Interviewer: The target is a DUF3237 domain-containing protein from Rhodobacterales: MRVTDIGAKAALPKPEIALRAAIRAEIGPAVEFETTHGWTRSVCPITGGVMRGEGLDGMIIPGGADFAQLLPDGSYAIEARYCVRLADGVTVMITNAGRMFPHASGGFQGRTRAAFETPAGPYAWLSEAVFFGTAQSERGDDHTVFIELWEALL

The starting binder is a nanobody, numbered sequentially along its chain: EVQLVESGGGVVQPGGSLRLSCAASGFTDSNYLMYWYRQAAGIERELIASISSRGSTYYVDSVKGRFTISRDNSENTMYLQMNSLRAEDTGLYYCAAQQTGKSWVSAEIYWGQGTLVTVSS

Backbone model:
């Protein structure tokens, strides 16, 4: 179904996607408690890590966190916020939110949406772009999240 | 070493009942979520019910009202009472458990080997 089937005069453009960045986020021990409504609050500090991409190499600044919820169906709703210091010294903020599900390999895997906040200058386009993410943990690694950010292009 | 062992599967007619058990060992306490999953031929494993260490339960719509999950923390055992069984309930039923108190990053899901439930006339 396209919008032309329901009254539009022209089709909307079909988006493409492009890989823009890979992130290895380092995390500390979570603080968790089961809420009165049967889900669990899980707050996980983000202690460091790296970002790599064309023109986007940087280091994660400690002090962010993931404010996750373990849901009764076994999935996690995540919302991570943290800053990255890029190689030229510019700082950007990332918010990355989504759902993580158990994966056959033993860790969790999922899809996210990411948003950037930037100062004025050469990185401002990040704040205007639309990013989808994939994220994964690995069995036996209790301190690392791997993330890829993919830009939607029209 | 964490181990989960299912039992209670078998062959039953439509409308019948079965009770599955999952014995857990190797956990240091009862602070873990427990799950029942099922896998029909040709499809991926699906969650059907879960129970927290405090007894909070969750059911998918297709089993709600027919299946009851329970657990006995003193015996480290979880149960699934399955009533009003249908042909579509046929599949391999897996017990799973997930230790709480850690982030999703460090969370691991432990699986049993499965117990077969066949609903046929």
């Amino acid at each position: 179904m396209r919008v032309t089937d329901i009254g539009a005069k022209a089709a909307l453009p079909k988006p493409e996607i492009a890989l823009r960045a890979a992130i290895r986020a380092e995390i500390g021990p979570a603080v968790e408690f089961e809420t009165t409504h049967g889900w669990t609050r899980s707050v996980c500090p983000i202690t460091g890590g790296v970002m790599r991409g064309e023109g986007l190499d940087g280091m994660i600044i400690p002090g962010g966190a993931d404010f996750a919820q373990l849901l009764p169906d076994g999935s996690y709703a995540i919302e991570a916020r943290y800053c990255v210091r890029l190689a030229d010294g510019v700082t950007v903020m990332i918010t990355n939110a989504g759902r993580m599900f158990p994966h056959a390999s033993g860790g969790f895997q999922g899809r996210t949406r990411a948003a950037f906040e930037t100062p004025a200058g050469p990185y401002a386009w990040l704040s205007e772009a639309v990013f989808f993410g994939t994220a994964q943990s690995e069995r036996g690694d209790d301190h690392t999240v791997f993330i890829e950010l993919w830009e939607a292009l029209l | 070493e964490v181990q989960l062992v299912e039992s209670g599967g078998g062959v039953v007619q439509p409308g019948g009942s079965l009770r599955l058990s999952c014995a857990a060992s190797g956990f240091t306490d009862s602070n873990y979520l427990m799950y029942w999953y099922r896998q029909a031929a040709g499809i991926e494993r699906e969650l059907i019910a879960s129970i927290s260490s405090r007894g909070s339960t969750y059911y998918v719509d297709s089993v709600k009202g027919r299946f009851t999950i329970s657990r006995d923390n003193s015996e480290n055992t979880m149960y699934l009472q399955m009533n009003s069984l249908r042909a579509e309930d046929t599949g391999l039923y897996y017990c799973a458990a997930q230790q709480t108190g850690k982030s999703w990053v460090s969370a691991e899901i432990y699986w049993g080997q499965g117990t077969l439930v066949t609903v046929s006339s």

Designer: Every structure and outcome here is a computed prediction, with nothing measured in a lab.

Interviewer: Quick sanity check on changing the binder's tryptophan 104 to asparagine: predicted gain, loss, or wash?

Designer: A large loss. Trp104, in CDR3, hydrogen-bonds to the target's Asp66 and lies against its Tyr76, Ile78, Met100, Phe108 and Val145. With asparagine, the binder cannot be placed reliably, probably because a small polar side chain cannot cover that largely hydrophobic patch. The starting design remains the baseline.

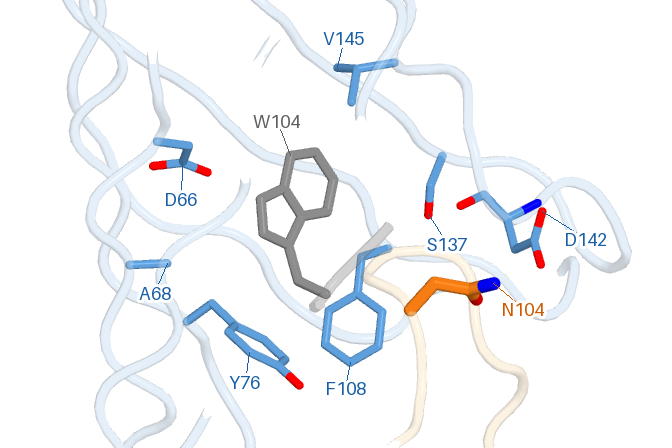
Tryptophan 104 to asparagine, laid onto the earlier pose, with the old side chain gray, the new one orange, and target residues including Asp66, Tyr76 and Phe108 blue. Dashes in these pictures mark polar contacts in a single prediction; only those that persist from model to model count as bonds in the text.

Interviewer: Say whether serine 103 to valine hurts or helps predicted binding.

Designer: It hurts badly. Ser103, also in CDR3, touches the target's Cys44, and the valine candidate has no dependable binding arrangement. A branched side chain may crowd this spot or restrict the loop.

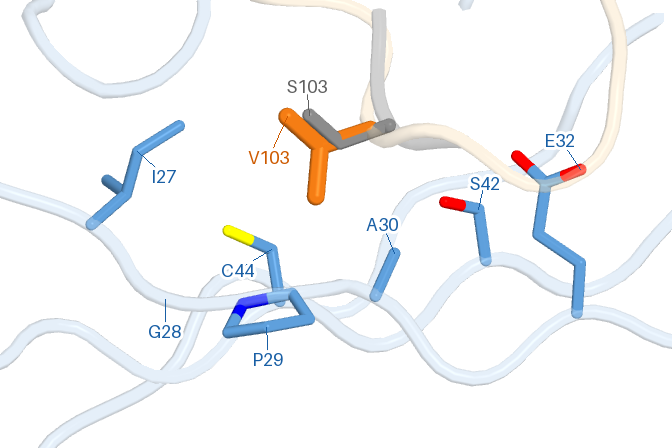
Serine 103 to valine, with target residues Ile27, Glu32 and Cys44.

Interviewer: Is tryptophan 104 to valine harmful or helpful to the modelled complex?

Designer: Very harmful. The binder's placement becomes uncertain. Valine is hydrophobic, but it lacks both the broad ring and the donor for the target's Asp66, suggesting that greasiness alone is insufficient.

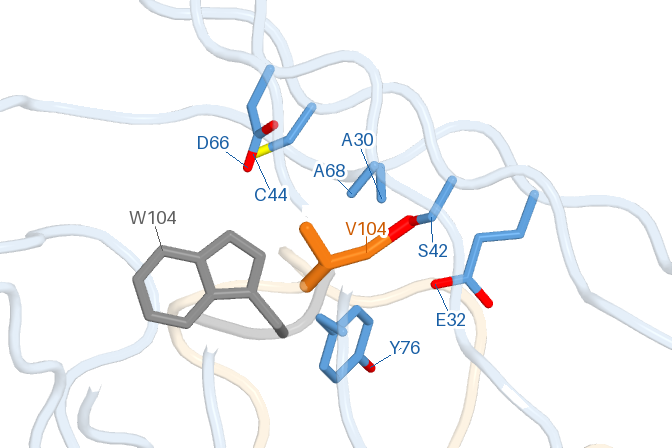
Tryptophan 104 to valine, with target residues Asp66, Ala68 and Tyr76.

Interviewer: Serine 52 to glycine: predicted gain, loss, or wash?

Designer: A loss. Ser52 in CDR2 hydrogen-bonds to the target's Glu34, and with glycine no clear docking emerges. Removing the hydroxyl, loosening the loop, or both could be responsible.

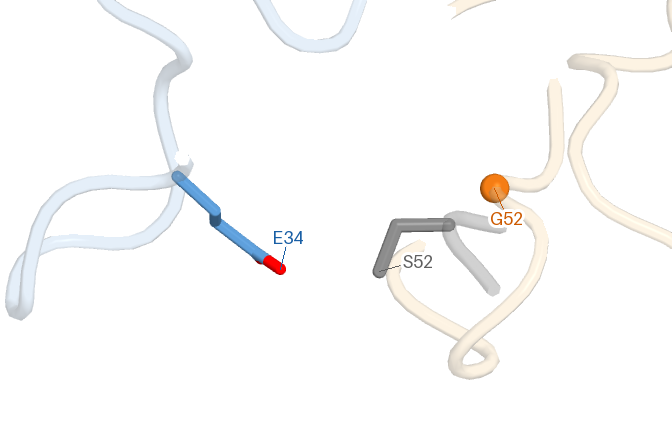
Serine 52 to glycine, with target residue Glu34.

Interviewer: Does leucine 33 to methionine hurt or help predicted binding?

Designer: It helps, and this candidate becomes the baseline. Leu33 in CDR1 rests against the target's Leu70, whereas methionine meets its Pro72. The longer, unbranched side chain may reach that nonpolar ring more easily.

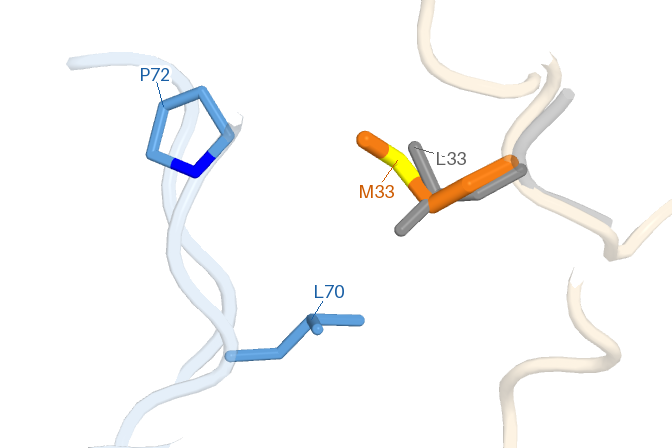
Leucine 33 to methionine, with target residues Leu70 and Pro72.

Interviewer: With Met33 in the binder, is tryptophan 104 to valine harmful or helpful?

Designer: It is predicted to be very harmful again. The ring that spans the target's hydrophobic patch and bonds to its Asp66 is gone, and no reliable complex emerges. Met33 apparently cannot compensate.

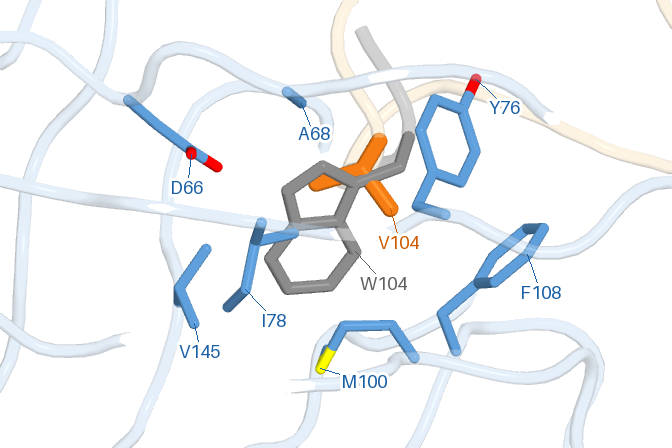
Tryptophan 104 to valine, with target residues Asp66, Ile78, Met100 and Phe108.

Interviewer: Quick check on serine 103 to glycine: gain, loss, or wash?

Designer: A predicted gain, so Gly103 joins the baseline. Serine's contact with the target's Cys44 gives way to a backbone hydrogen bond to its Glu32. Elsewhere, the binder's Tyr35 gains contact with target Asp73, while its Ser106 leaves target Asp142. Given valine's result, this loop position seems to favor minimal bulk or extra backbone freedom.

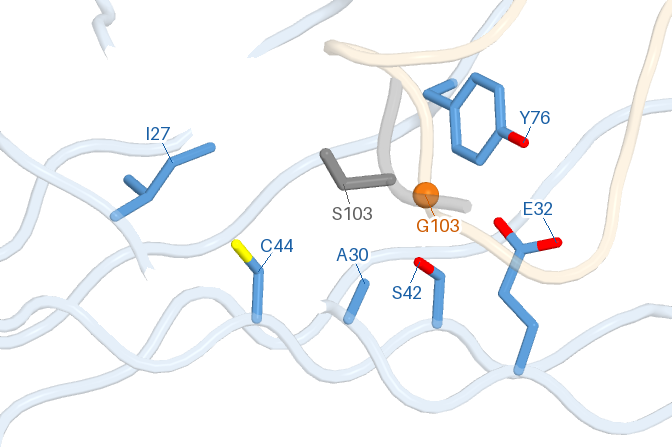
Serine 103 to glycine, with target residues Glu32, Ser42 and Cys44.

Interviewer: Say whether glycine 101 to tyrosine hurts or helps the expected binding.

Designer: It hurts greatly. This CDR3 position keeps its backbone hydrogen bond to the target's Glu32, and some neighbors even gain contacts, so the contacts don't explain the drop. The loop may accommodate a bulky ring poorly.

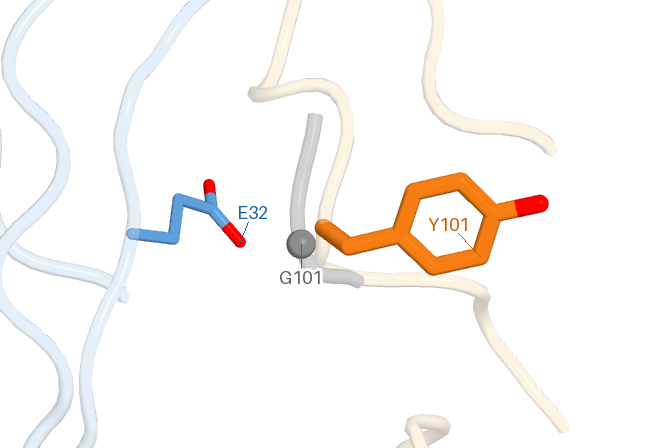
Glycine 101 to tyrosine, with target residue Glu32.

Interviewer: Is glycine 101 to serine harmful or helpful to the predicted complex?

Designer: Harmful, though less so than tyrosine. The bond to target Glu32 survives, but among other shifts the binder's Tyr35 and Gln98 lose packing against the target's Asp73 and Gly74, respectively. Since even a small side chain costs something, the loop may need glycine's flexibility here.

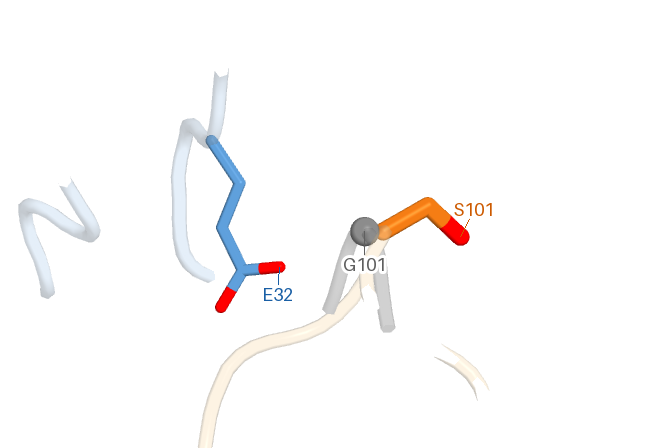
Glycine 101 to serine, with target residue Glu32.

Interviewer: Methionine 33 to isoleucine: computed gain, loss, or wash?

Designer: A loss. In this baseline Met33 touches the target's Leu70, while isoleucine finds no lasting contact, and the binder's Ser52 loses its bond to target Glu34. Both leucine and isoleucine trail methionine, which suggests that reach and shape matter beyond hydrophobicity.

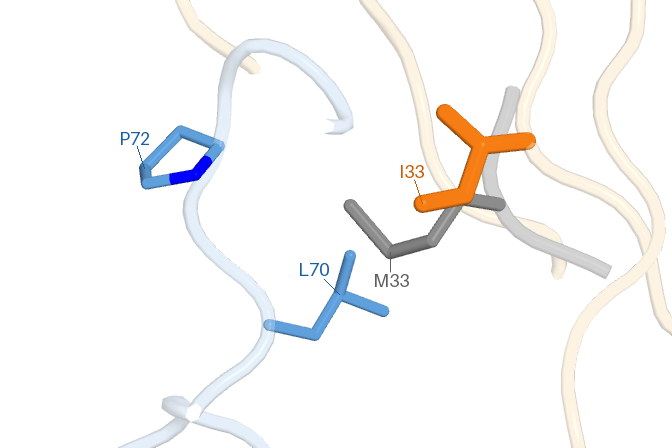
Methionine 33 to isoleucine, with target residues Leu70 and Pro72.

Interviewer: Does tyrosine 35 to arginine hurt or help predicted binding?

Designer: It helps, and Arg35 enters the baseline. Tyrosine at this CDR1 position lies against the target's Asp73 and Gly74, and arginine keeps only the Asp73 contact. Its positive charge plausibly suits that acidic residue, although no salt bridge is predicted. The binder's Ile109 also gains contact with target Phe108.

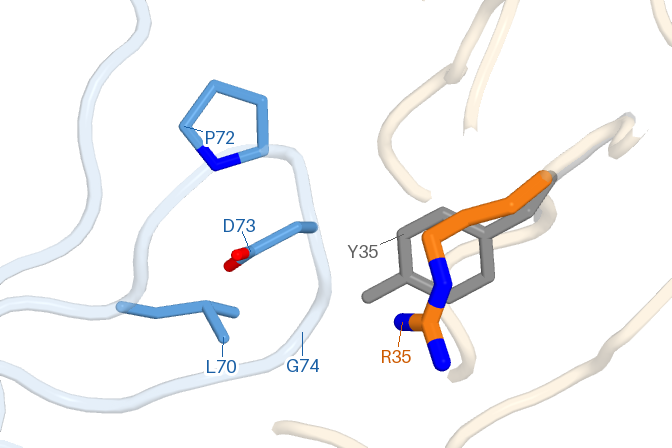
Tyrosine 35 to arginine, with target residues Pro72, Asp73 and Gly74.

Interviewer: Is glutamine 98 to serine harmful or helpful to the modelled complex?

Designer: Very harmful. Gln98 in CDR3 sits against the target's Gly74 and hydrogen-bonds to its backbone. Serine makes no consistent contact, presumably being too short. The binder's Met33 and Arg35 switch from the target's Pro72 and Asp73 to its Gly74, but that rearrangement does not appear to replace glutamine.

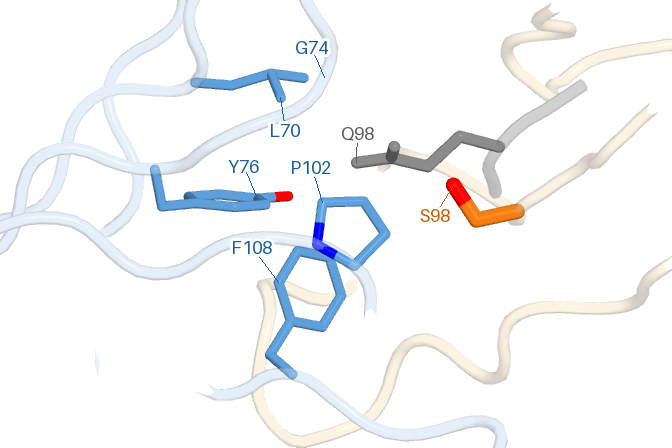
Glutamine 98 to serine, with target residues Gly74, Tyr76 and Phe108.

Interviewer: Quick check on alanine 107 to serine: gain, loss, or wash?

Designer: A predicted wash, so the baseline keeps alanine. Either residue at this CDR3 position leans on the target's Phe108, and the added hydroxyl finds no hydrogen-bond partner on the target.

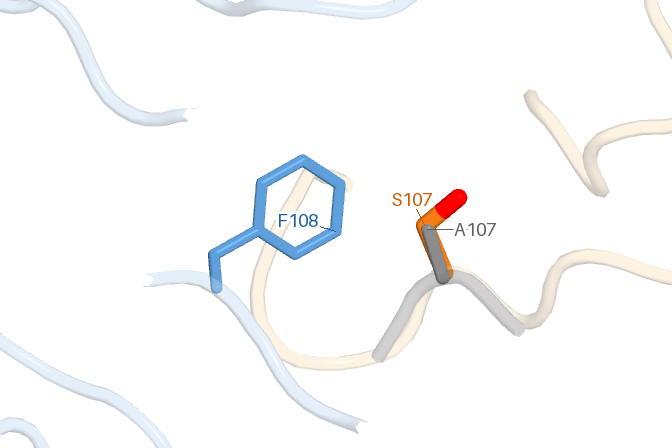
Alanine 107 to serine, with target residue Phe108.

Interviewer: Say whether valine 105 to tryptophan hurts or helps computed binding.

Designer: It hurts. Val105 in CDR3 touches the target's Ile27 and Asp142. Tryptophan keeps those, reaches the target's Ala30 and Cys44, and adds hydrogen bonds with its Ser137 and Asp142. These richer contacts don't account for the result, though fitting the large ring might strain the loop.

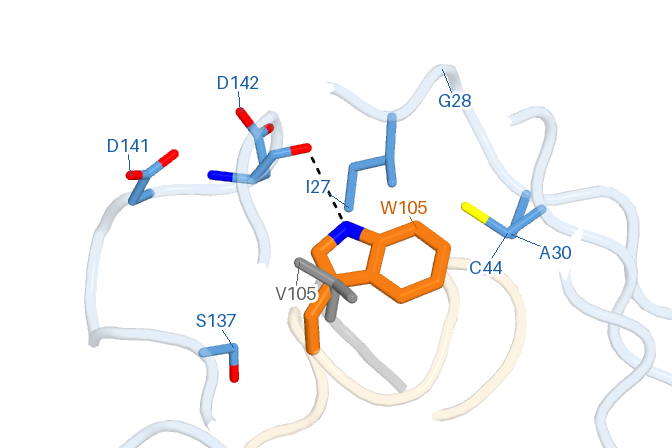
Valine 105 to tryptophan, with target residues Ile27, Ala30, Cys44, Ser137 and Asp142.

Interviewer: Is changing glycine 103 back to serine harmful or helpful in the prediction?

Designer: Harmful. Serine regains the target's Cys44 but gives up the backbone bond to its Glu32, and the binder's Ile109 loses target Phe108. The preference for glycine therefore holds with Arg35 in the binder too.

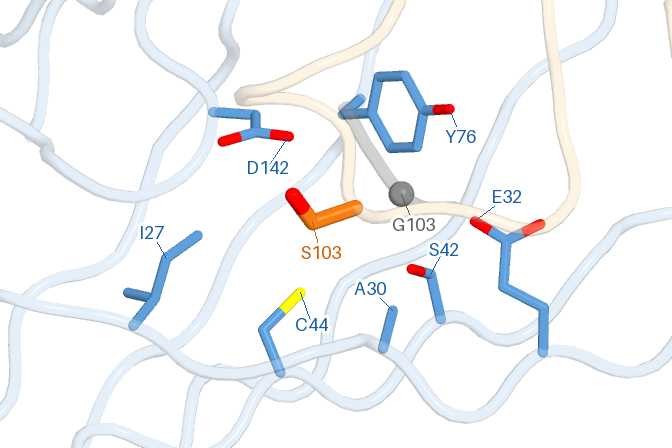
Glycine 103 to serine, with target residues Glu32, Cys44 and Asp142.

Interviewer: Threonine 100 to leucine: predicted gain, loss, or wash?

Designer: A loss. Either side chain at this CDR3 position only grazes the target's Glu32 and Leu70. Other CDR3 residues gain contacts, but the binder's Met33 loses target Leu70 and Pro72, and its Arg35 loses target Asp73. The substitution may act indirectly, by unsettling CDR1.

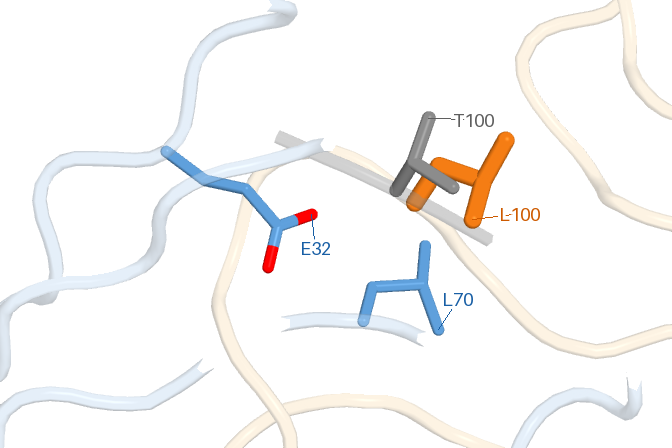
Threonine 100 to leucine, with target residues Glu32 and Leu70.

Interviewer: Does valine 105 to threonine hurt or help predicted binding?

Designer: Neither, so valine stays. The similarly shaped threonine keeps the target's Ile27 and Asp142, touches its Ser137 and hydrogen-bonds to the Asp142 backbone, while the binder's Ile109 loses target Phe108. Alongside the tryptophan result, this suggests size matters more than polarity here.

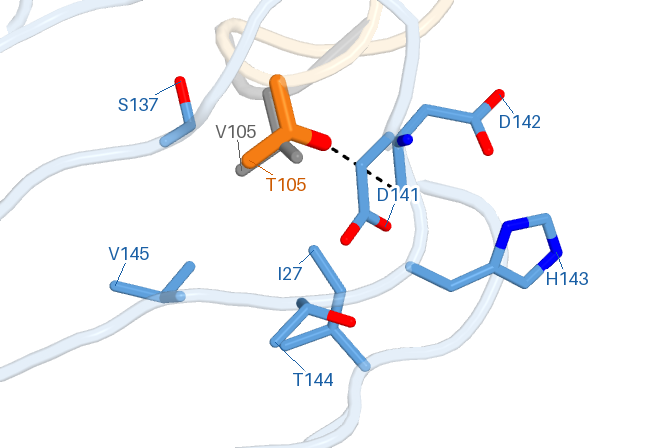
Valine 105 to threonine, with target residues Ile27, Ser137 and Asp142.

Interviewer: Which design comes out best overall?

Designer: The one combining leucine 33 to methionine, serine 103 to glycine and tyrosine 35 to arginine. It is predicted to be far better than the start, with a confidently modelled interface.

Its sequence is: EVQLVESGGGVVQPGGSLRLSCAASGFTDSNYMMRWYRQAAGIERELIASISSRGSTYYVDSVKGRFTISRDNSENTMYLQMNSLRAEDTGLYYCAAQQTGKGWVSAEIYWGQGTLVTVSS

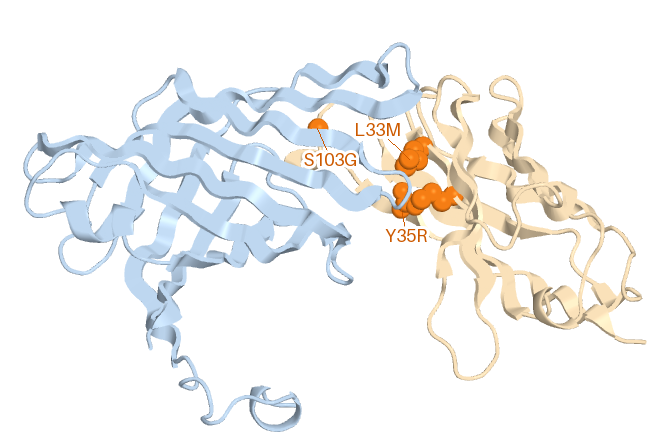
The whole final complex, with the target pale blue, the binder pale orange, and the substituted residues Met33, Arg35 and Gly103 marked by orange spheres.

Interviewer: What does this target want from a binder?

Designer: The predictions favor tryptophan at binder position 104, covering the target's hydrophobic patch around Tyr76, Ile78, Met100 and Phe108 while bonding to its Asp66. Nearby, they favor glycines at binder positions 101 and 103, whose backbones bond to target Glu32, and compact side chains at 105 and 107, where a hydroxyl is tolerated.

Along the target's stretch from Leu70 to Gly74, they favor long binder side chains: flexible, nonpolar methionine at 33, positively charged arginine at 35, and glutamine at 98 to reach the target backbone. The binder's Ser52 and Ser56 supply hydroxyls to target Glu34, though only Ser52 is tested by a substitution.

They disfavor shrinking the binder's Trp104 or Gln98, stripping the side chain from Ser52, adding one at 101 or 103, branching at 33, and putting leucine at 100 or tryptophan at 105. Extra contacts alone do not ensure better predicted binding.